Engineer: The target is an NTF2-related export protein from Malacalcyonacea: MASKQESRKLLAEQASQSGEEFIQLYYDTFDKRRHVVSKLYSDASSLVWNGHHIKGSDKLNEFFVSLPTTVHNIYSMDCQPVSERAVPGSTTIAVFVGGTVEYEDNKPKIFSQNFVLTAEGKVWKVVSDCFRITT

The starting nanobody, numbered sequentially along its chain, is: QVQLVESGGGLVQPGRSLRLSCAASGYDFDVGYDAWYRQAPGKQRELVASILLDEYTNYADSVKGRFTISRDNGKNTVYLQMNSLKPEDTAVYYCNVNNRRYWGQGTQVTVSS

Co-folded model of the target and the binder:
């Protein structure tokens, strides 16, 4: 049987695997199938994009499809589980991403993006998203 | 530990049908993306069909109208129904579960007289 420390280690490993899988899907979808990326978000989710607040499924889709064609390259990613005390009754992970984004073949811009993912059934959905161009 | 059980491949005559299955187990959460790829001798592996969130499908042009991808969440199984098979469909077919994380060993589909 697993100890408390072994159980915490397993949860961290599961969070890292889930984060990698989600991030790979997310940016591939964003870059290649922009019209469905909002479906990766929970209905009640919100986005802060360079300081602008966007809420609601229809508004998220409208916003995403309005952006130019993108190519994302991810250089760093960190994932950790969010304590059940912080989000009772929920399976939640935080994902921190750093990389570059190119808009319509312009020079790459450095960005950071932070996700909070929660499991709806077995499937990860974004409940909170914060994106910032840092250059 | 993750297990993928592929089935449904084989040798068939042109114009016939096959249904591939890929039953997955041993992981707790996924991203809701499953796909079938194929690789013919001397060619690169190519996407055949994908399904996102049990709803949003995508198909290679060469198989549109003949192949259908679907998922049974109760059985955690993804399917590829292949109708009107042609010799050009001969390949090893690989299931891909949870967005490229888990791959099947491949199942041979051969379409010839």
């Amino acid at each position: 049987m697993a100890s408390k420390q072994e159980s915490r280690k397993l949860l961290a490993e599961q969070a890292s695997q889930s984060g990698e899988e989600f991030i790979q899907l997310y940016y591939d979808t964003f870059d290649k199938r922009r019209h469905v990326v909002s479906k990766l978000y929970s209905d009640a989710s919100s986005l802060v994009w360079n300081g602008h607040h966007i809420k609601g499924s229809d508004k998220l889709n409208e916003f995403f499809v309005s952006l130019p064609t993108t190519v994302h390259n991810i250089y760093s990613m960190d994932c950790q589980p969010v304590s059940e005390r912080a989000v009772p009754g929920s399976t939640t992970i935080a994902v921190f991403v750093g990389g570059t984004v190119e808009y319509e073949d312009n020079k790459p811009k450095i960005f950071s993006q932070n996700f909070v993912l929660t499991a709806e059934g077995k499937v990860w959905k974004v409940v909170s998203d914060c994106f910032r161009i840092t250059t | 530990q993750v297990q993928l059980v592929e089935s449904g491949g084989g040798l068939v005559q042109p114009g016939r049908s096959l249904r591939l299955s890929c039953a997955a187990s041993g992981y707790d959460f996924d991203v809701g993306y499953d796909a079938w790829y194929r690789q013919a001798p001397g060619k690169q592996r190519e996407l055949v069909a994908s399904i996102l969130l049990d709803e949003y499908t995508n198909y290679a042009d060469s198989v549109k109208g003949r192949f259908t991808i679907s998922r049974d969440n109760g059985k955690n199984t993804v399917y590829l129904q292949m109708n009107s098979l042609k010799p050009e469909d001969t390949a090893v077919y690989y299931c891909n579960v949870n967005n490229r994380r888990y791959w099947g060993q491949g199942t041979q589909v051969t379409v010839s007289s």

Analyst: All structures and binding effects here are computational predictions, with no experimental measurements behind them.

Engineer: What does D28T do in the binder's CDR1?

Analyst: The score is essentially unchanged. Threonine, like aspartate, hydrogen-bonds to target Q14, so that bond needs no negative charge. Binder F29 gains packing, while L52 and N98 lose contacts. The starting design remains the current lead.

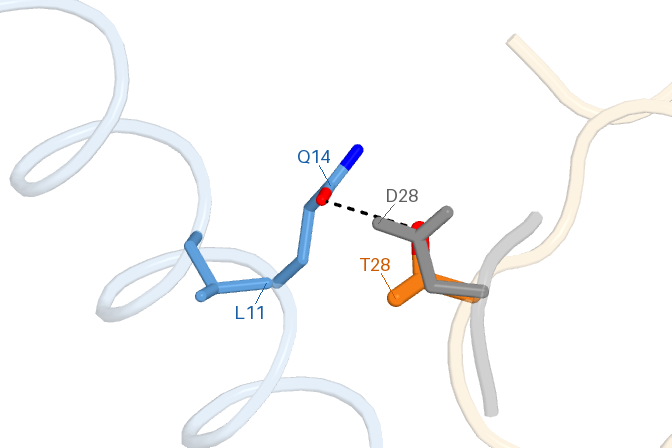
D28T near target L11 and Q14, with the old side chain gray, the new one orange and target residues blue. Dashes in these pictures mark polar contacts in a single prediction; the text goes by what most predictions agree on, which may be fewer bonds.

Engineer: And D30E+N98G+N99Y, across CDR1 and CDR3?

Analyst: That is a predicted gain, and it becomes the current lead. Binder E30 keeps the backbone hydrogen bonds to target K122 and W124 and now reaches V123. Tyrosine at 99 replaces asparagine's bond to the target E21 backbone, lying against target Q24 and L25 and hydrogen-bonding to target D28. Binder G98 and R101 lose polar links to target E21. The added packing may outweigh those losses, but no substitution is isolated.

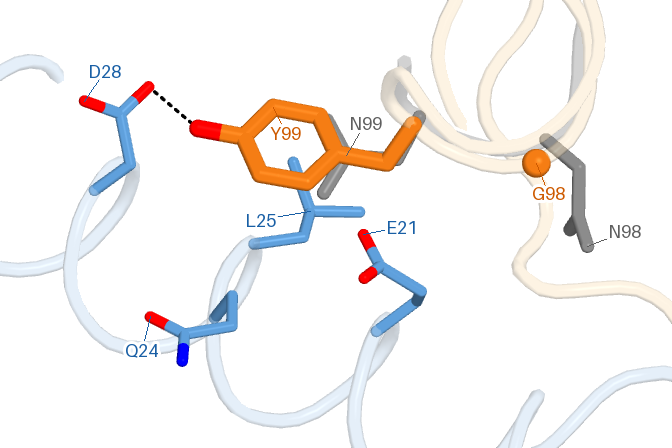
N99Y and N98G beside target E21, Q24, L25 and D28.

Engineer: How does L52G+G98E+R101G fare?

Analyst: It is a large predicted loss, with no reliable binding arrangement. In the current lead, binder L52 in CDR2 touches target L40, and R101 in CDR3 contacts target Q17 and E21. Glycines remove both side chains, while E98 would put an acid near target E21. Any of these could be responsible.

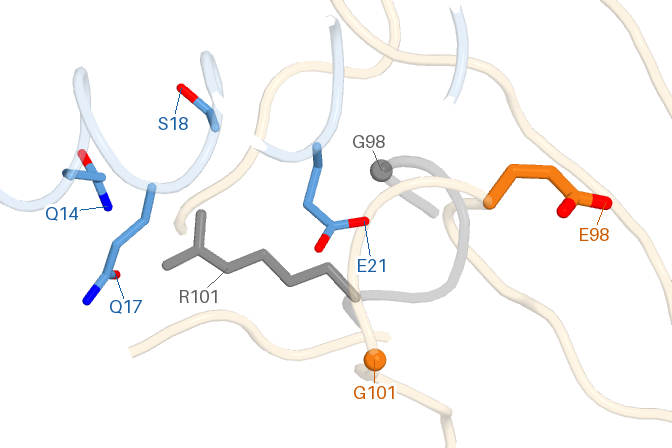
R101G and G98E, overlaid on the earlier pose near target Q14, Q17, S18 and E21.

Engineer: What about F29Y+L52N+Y56K?

Analyst: This variant is far inferior by the score, and its placement is uncertain. Binder F29 normally nestles among target L11, Q14, A15, T91, A119 and W124, where a hydroxyl might fit poorly. The other substitutions replace nonpolar surfaces facing target L40, V36 and K39 with polar or charged groups. Their effects cannot be separated.

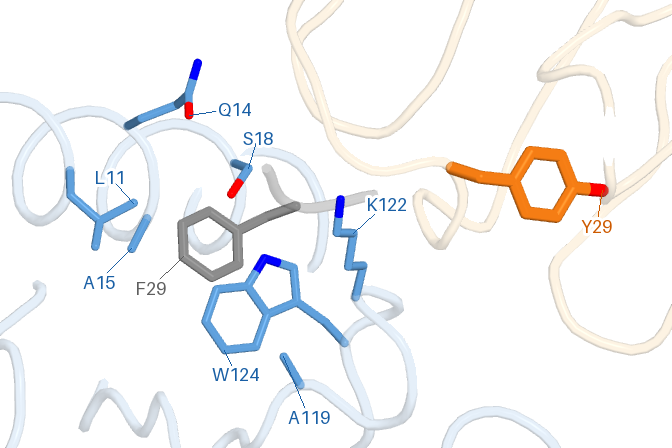
F29Y overlaid on the earlier pose near target L11, A15, A119 and W124.

Engineer: What happens with F29L alone?

Analyst: The predicted loss is large, and no dependable complex emerges. Leucine is hydrophobic too, but it probably cannot reproduce the way phenylalanine's ring spans the target's helix at L11 and A15 and its strand at W124.

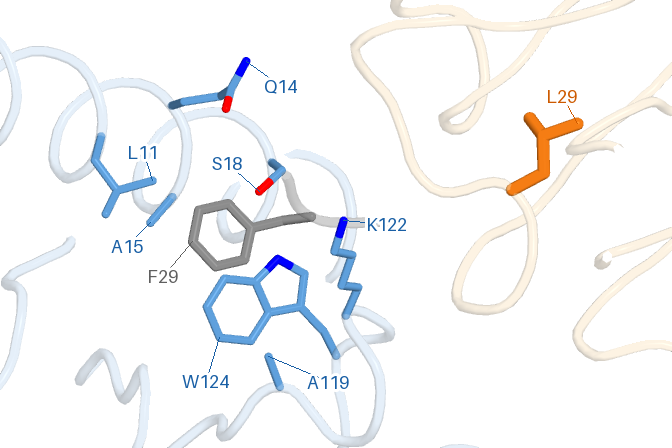
F29L overlaid on the earlier pose near target L11, A15, A119 and W124.

Engineer: And F29I?

Analyst: By the score it is far inferior, again without a trustworthy pose. Isoleucine branches close to the backbone and has less reach than phenylalanine. Hydrophobicity alone seems insufficient in this pocket, so F29 stays.

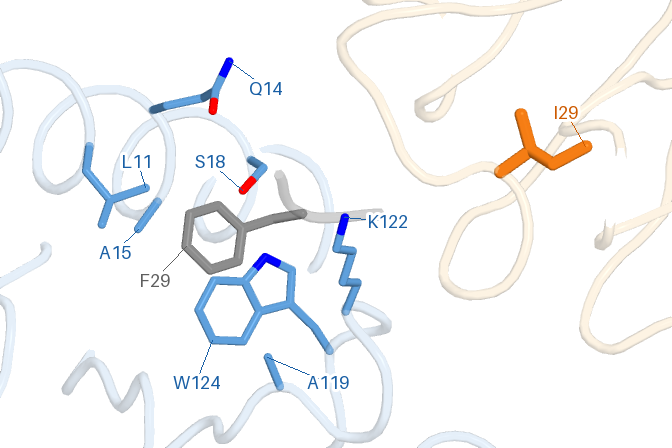
F29I overlaid on the earlier pose near target L11, A15, A119 and W124.

Engineer: What does N58D do in CDR2?

Analyst: It gives a predicted gain and is carried forward. Asparagine only grazes target R33, and aspartate makes no consistent target contact. Packing against target L40 passes from binder L52 to L53. Long-range attraction to the arginine is conceivable, but the contacts do not explain the gain.

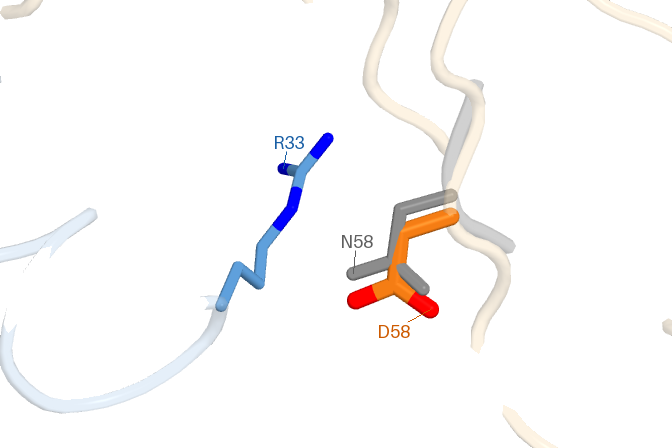
N58D near target R33.

Engineer: How about D28Y in the binder?

Analyst: It is superior by the score and joins the current lead. Aspartate rests against target L11, whereas tyrosine only brushes target Q14 and K122. A ring might suit a leucine's surroundings better than a charge does, but these sparse contacts leave the reason open.

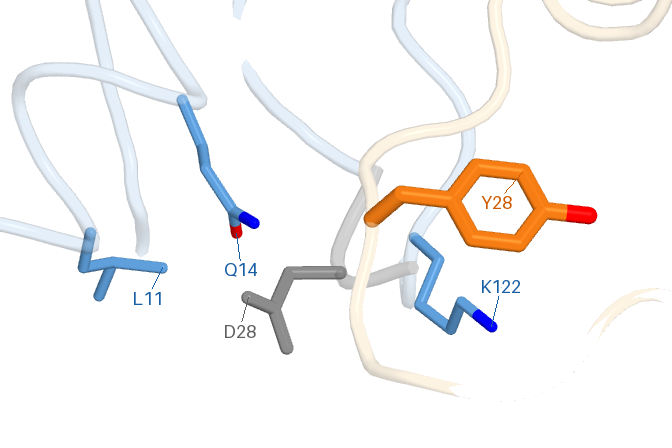
Binder D28Y near target L11, Q14 and K122.

Engineer: What comes of Y28H+F29P+V31A, all in CDR1?

Analyst: It scores about level, so the current lead stands. Binder H28 hardly meets the target. P29 loses the ring's contacts with target L11, Q14 and A15, but keeps T91, A119 and W124 and adds backbone hydrogen bonding with S18 and W124. Binder A31 retains target F22 while losing S18 and L25. Proline may compensate by shaping the loop, so phenylalanine is not indispensable in this combination.

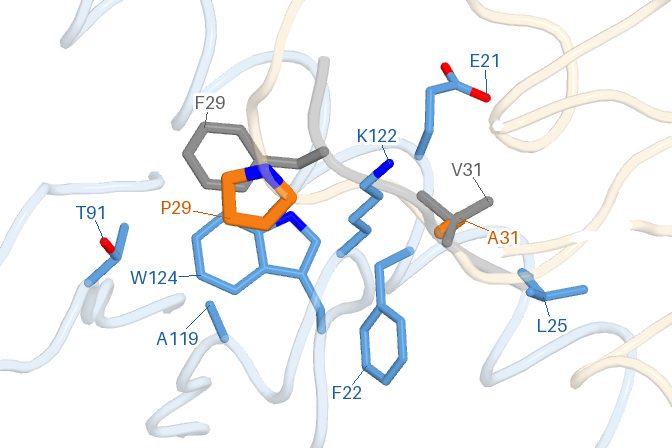
F29P and V31A near target F22, L25, T91, A119 and W124.

Engineer: And V31I?

Analyst: There is no clear predicted change, and valine stays. Isoleucine keeps valine's contacts with target S18, F22 and L25 and extends to E21, which also gains a salt bridge from binder R100. This helical patch apparently accommodates the extra carbon without rewarding it.

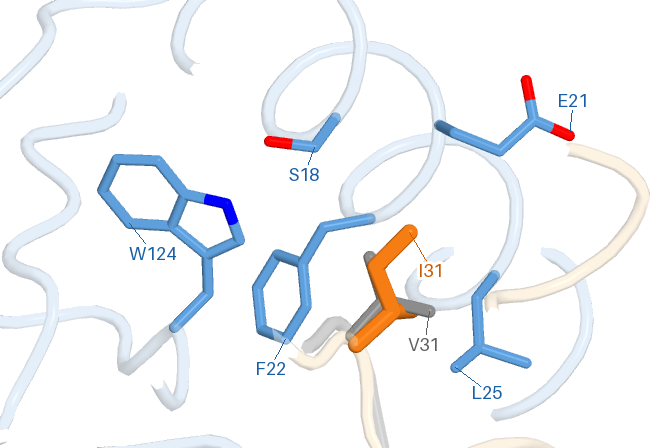
V31I beside target S18, E21, F22 and L25.

Engineer: What is the effect of E30I+G32Q in CDR1?

Analyst: The pair brings a predicted gain and makes the new current lead. Binder I30 preserves the backbone bonds to target K122 and W124 and the packing against K122 and V123. Q32 adds contact with target V123 where glycine had none, and binder F29 gains a backbone bond to target S18. Covering that nonpolar valine more fully may help, though neither substitution can be credited alone.

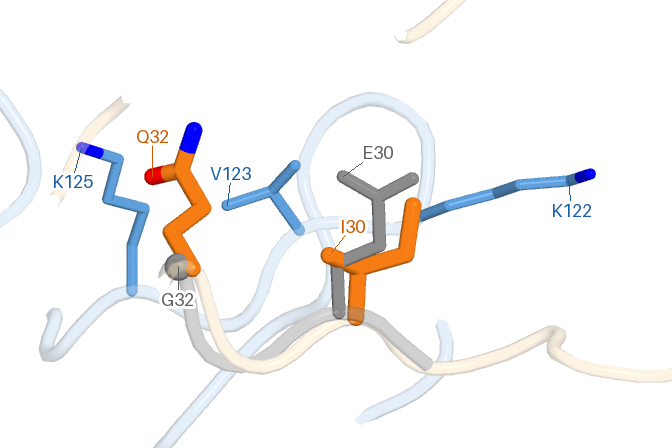
E30I and G32Q beside target K122, V123 and K125.

Engineer: How does Y27H+I30Y+Y99L compare?

Analyst: It suffers a large predicted loss and has no well-defined pose. Binder Y27 is only marginally in contact. Tyrosine at 30 might crowd the backbone pairing with target K122 and W124, and leucine at 99 might cover target Q24, L25 and D28 less well. The cause is unresolved.

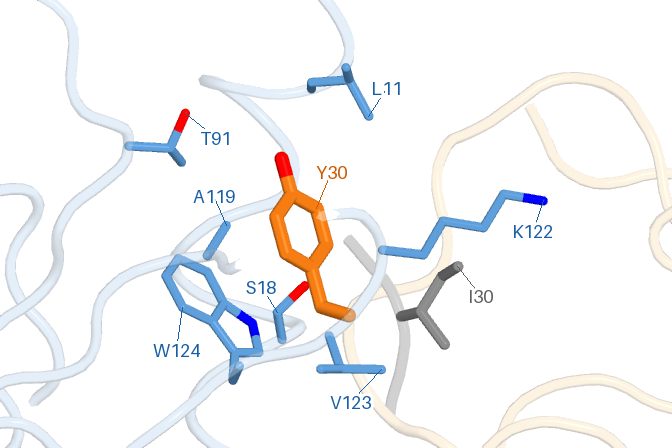
I30Y overlaid on the earlier pose near target K122, V123 and W124.

Engineer: What does F29L do in this current lead?

Analyst: It is inferior by the score, though this time a pose is retained. Leucine still meets target T91, A119 and W124 and keeps the backbone bond to S18, but loses L11, Q14 and A15. Binder G26 and Y28 also lose contacts with target Q14. That supports the idea that the ring helps secure the loop against the helix.

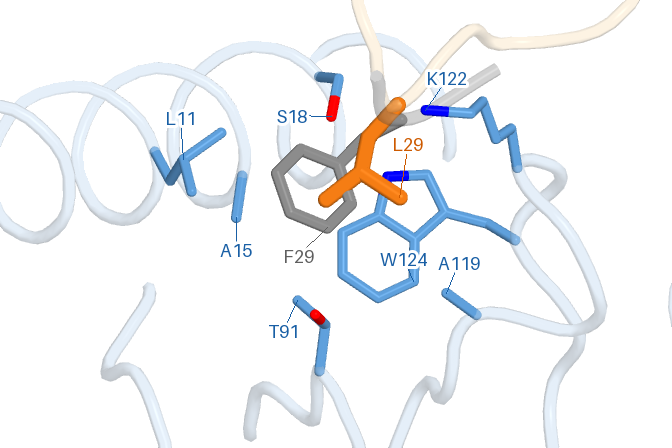
F29L near target L11, A15, T91, A119 and W124.

Engineer: And Y28T+I30E?

Analyst: The result is a predicted loss. In the current lead, binder Y28 packs against target L11 and Q14, whereas threonine only hydrogen-bonds to Q14. E30 keeps its backbone pairing but loses target V123, and backbone bonds from binder G26 and F29 to the helix disappear. New hydrogen bonds to target K122 and R33 apparently do not compensate. Threonine at 28 is neutral in the starting design, so context may matter.

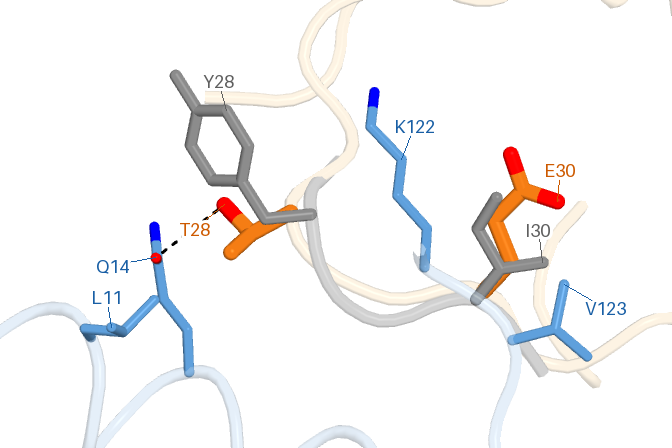
I30E and Y28T near target L11, Q14, K122 and V123.

Engineer: What about R101K in CDR3?

Analyst: The score hardly moves, and arginine is kept. Lysine makes the same hydrogen bond to target Q17 and lies along Q17 and E21. Either long, positive side chain seems to suit this polar, acidic spot.

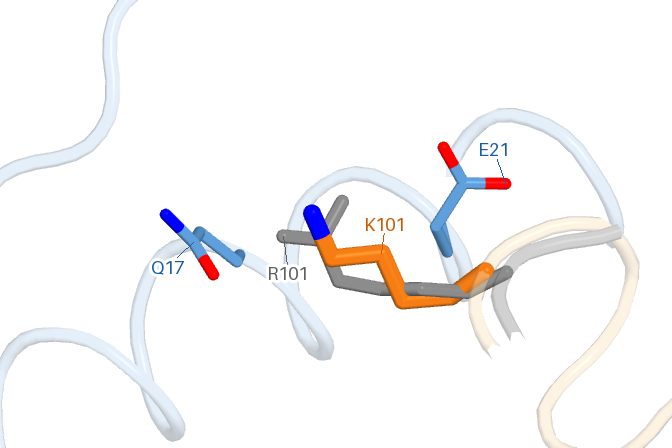
R101K beside target Q17 and E21.

Engineer: Which design is best overall?

Analyst: It carries D28Y+D30I+G32Q+N58D+N98G+N99Y, is far superior to the start by the score, and has a confidently predicted interface. Its sequence is: QVQLVESGGGLVQPGRSLRLSCAASGYYFIVQYDAWYRQAPGKQRELVASILLDEYTDYADSVKGRFTISRDNGKNTVYLQMNSLKPEDTAVYYCNVGYRRYWGQGTQVTVSS

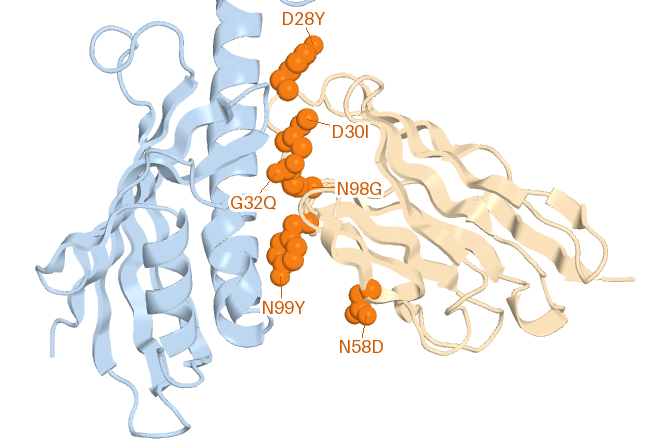
The final complex, with the target pale blue, the binder pale orange and side chains differing from the start as orange spheres.

Engineer: What does this target want from a binder?

Analyst: The predictions favor a CDR1 that bridges the target's helix and strand. Binder F29 fills the pocket around target L11, A15 and W124, while position 30 pairs through its backbone with target K122 and W124. The preferred combination adds tyrosine at 28, isoleucine at 30 and glutamine at 32, the latter two covering target V123. Valine or isoleucine at 31 suits target F22 and L25.

In CDR2, the favored design sets L52, L53 and Y56 against target V36, K39 and L40, and has aspartate at 58 for unclear reasons. In CDR3, it places tyrosine at 99 over target Q24, L25 and D28, with arginine or lysine at 101 beside target Q17 and E21.

The clearest things to avoid are leucine and isoleucine at binder position 29. Stripping nonpolar side chains from CDR2, putting an acid at 98 and placing tyrosine at 30 also look risky, though those warnings come only from combined substitutions.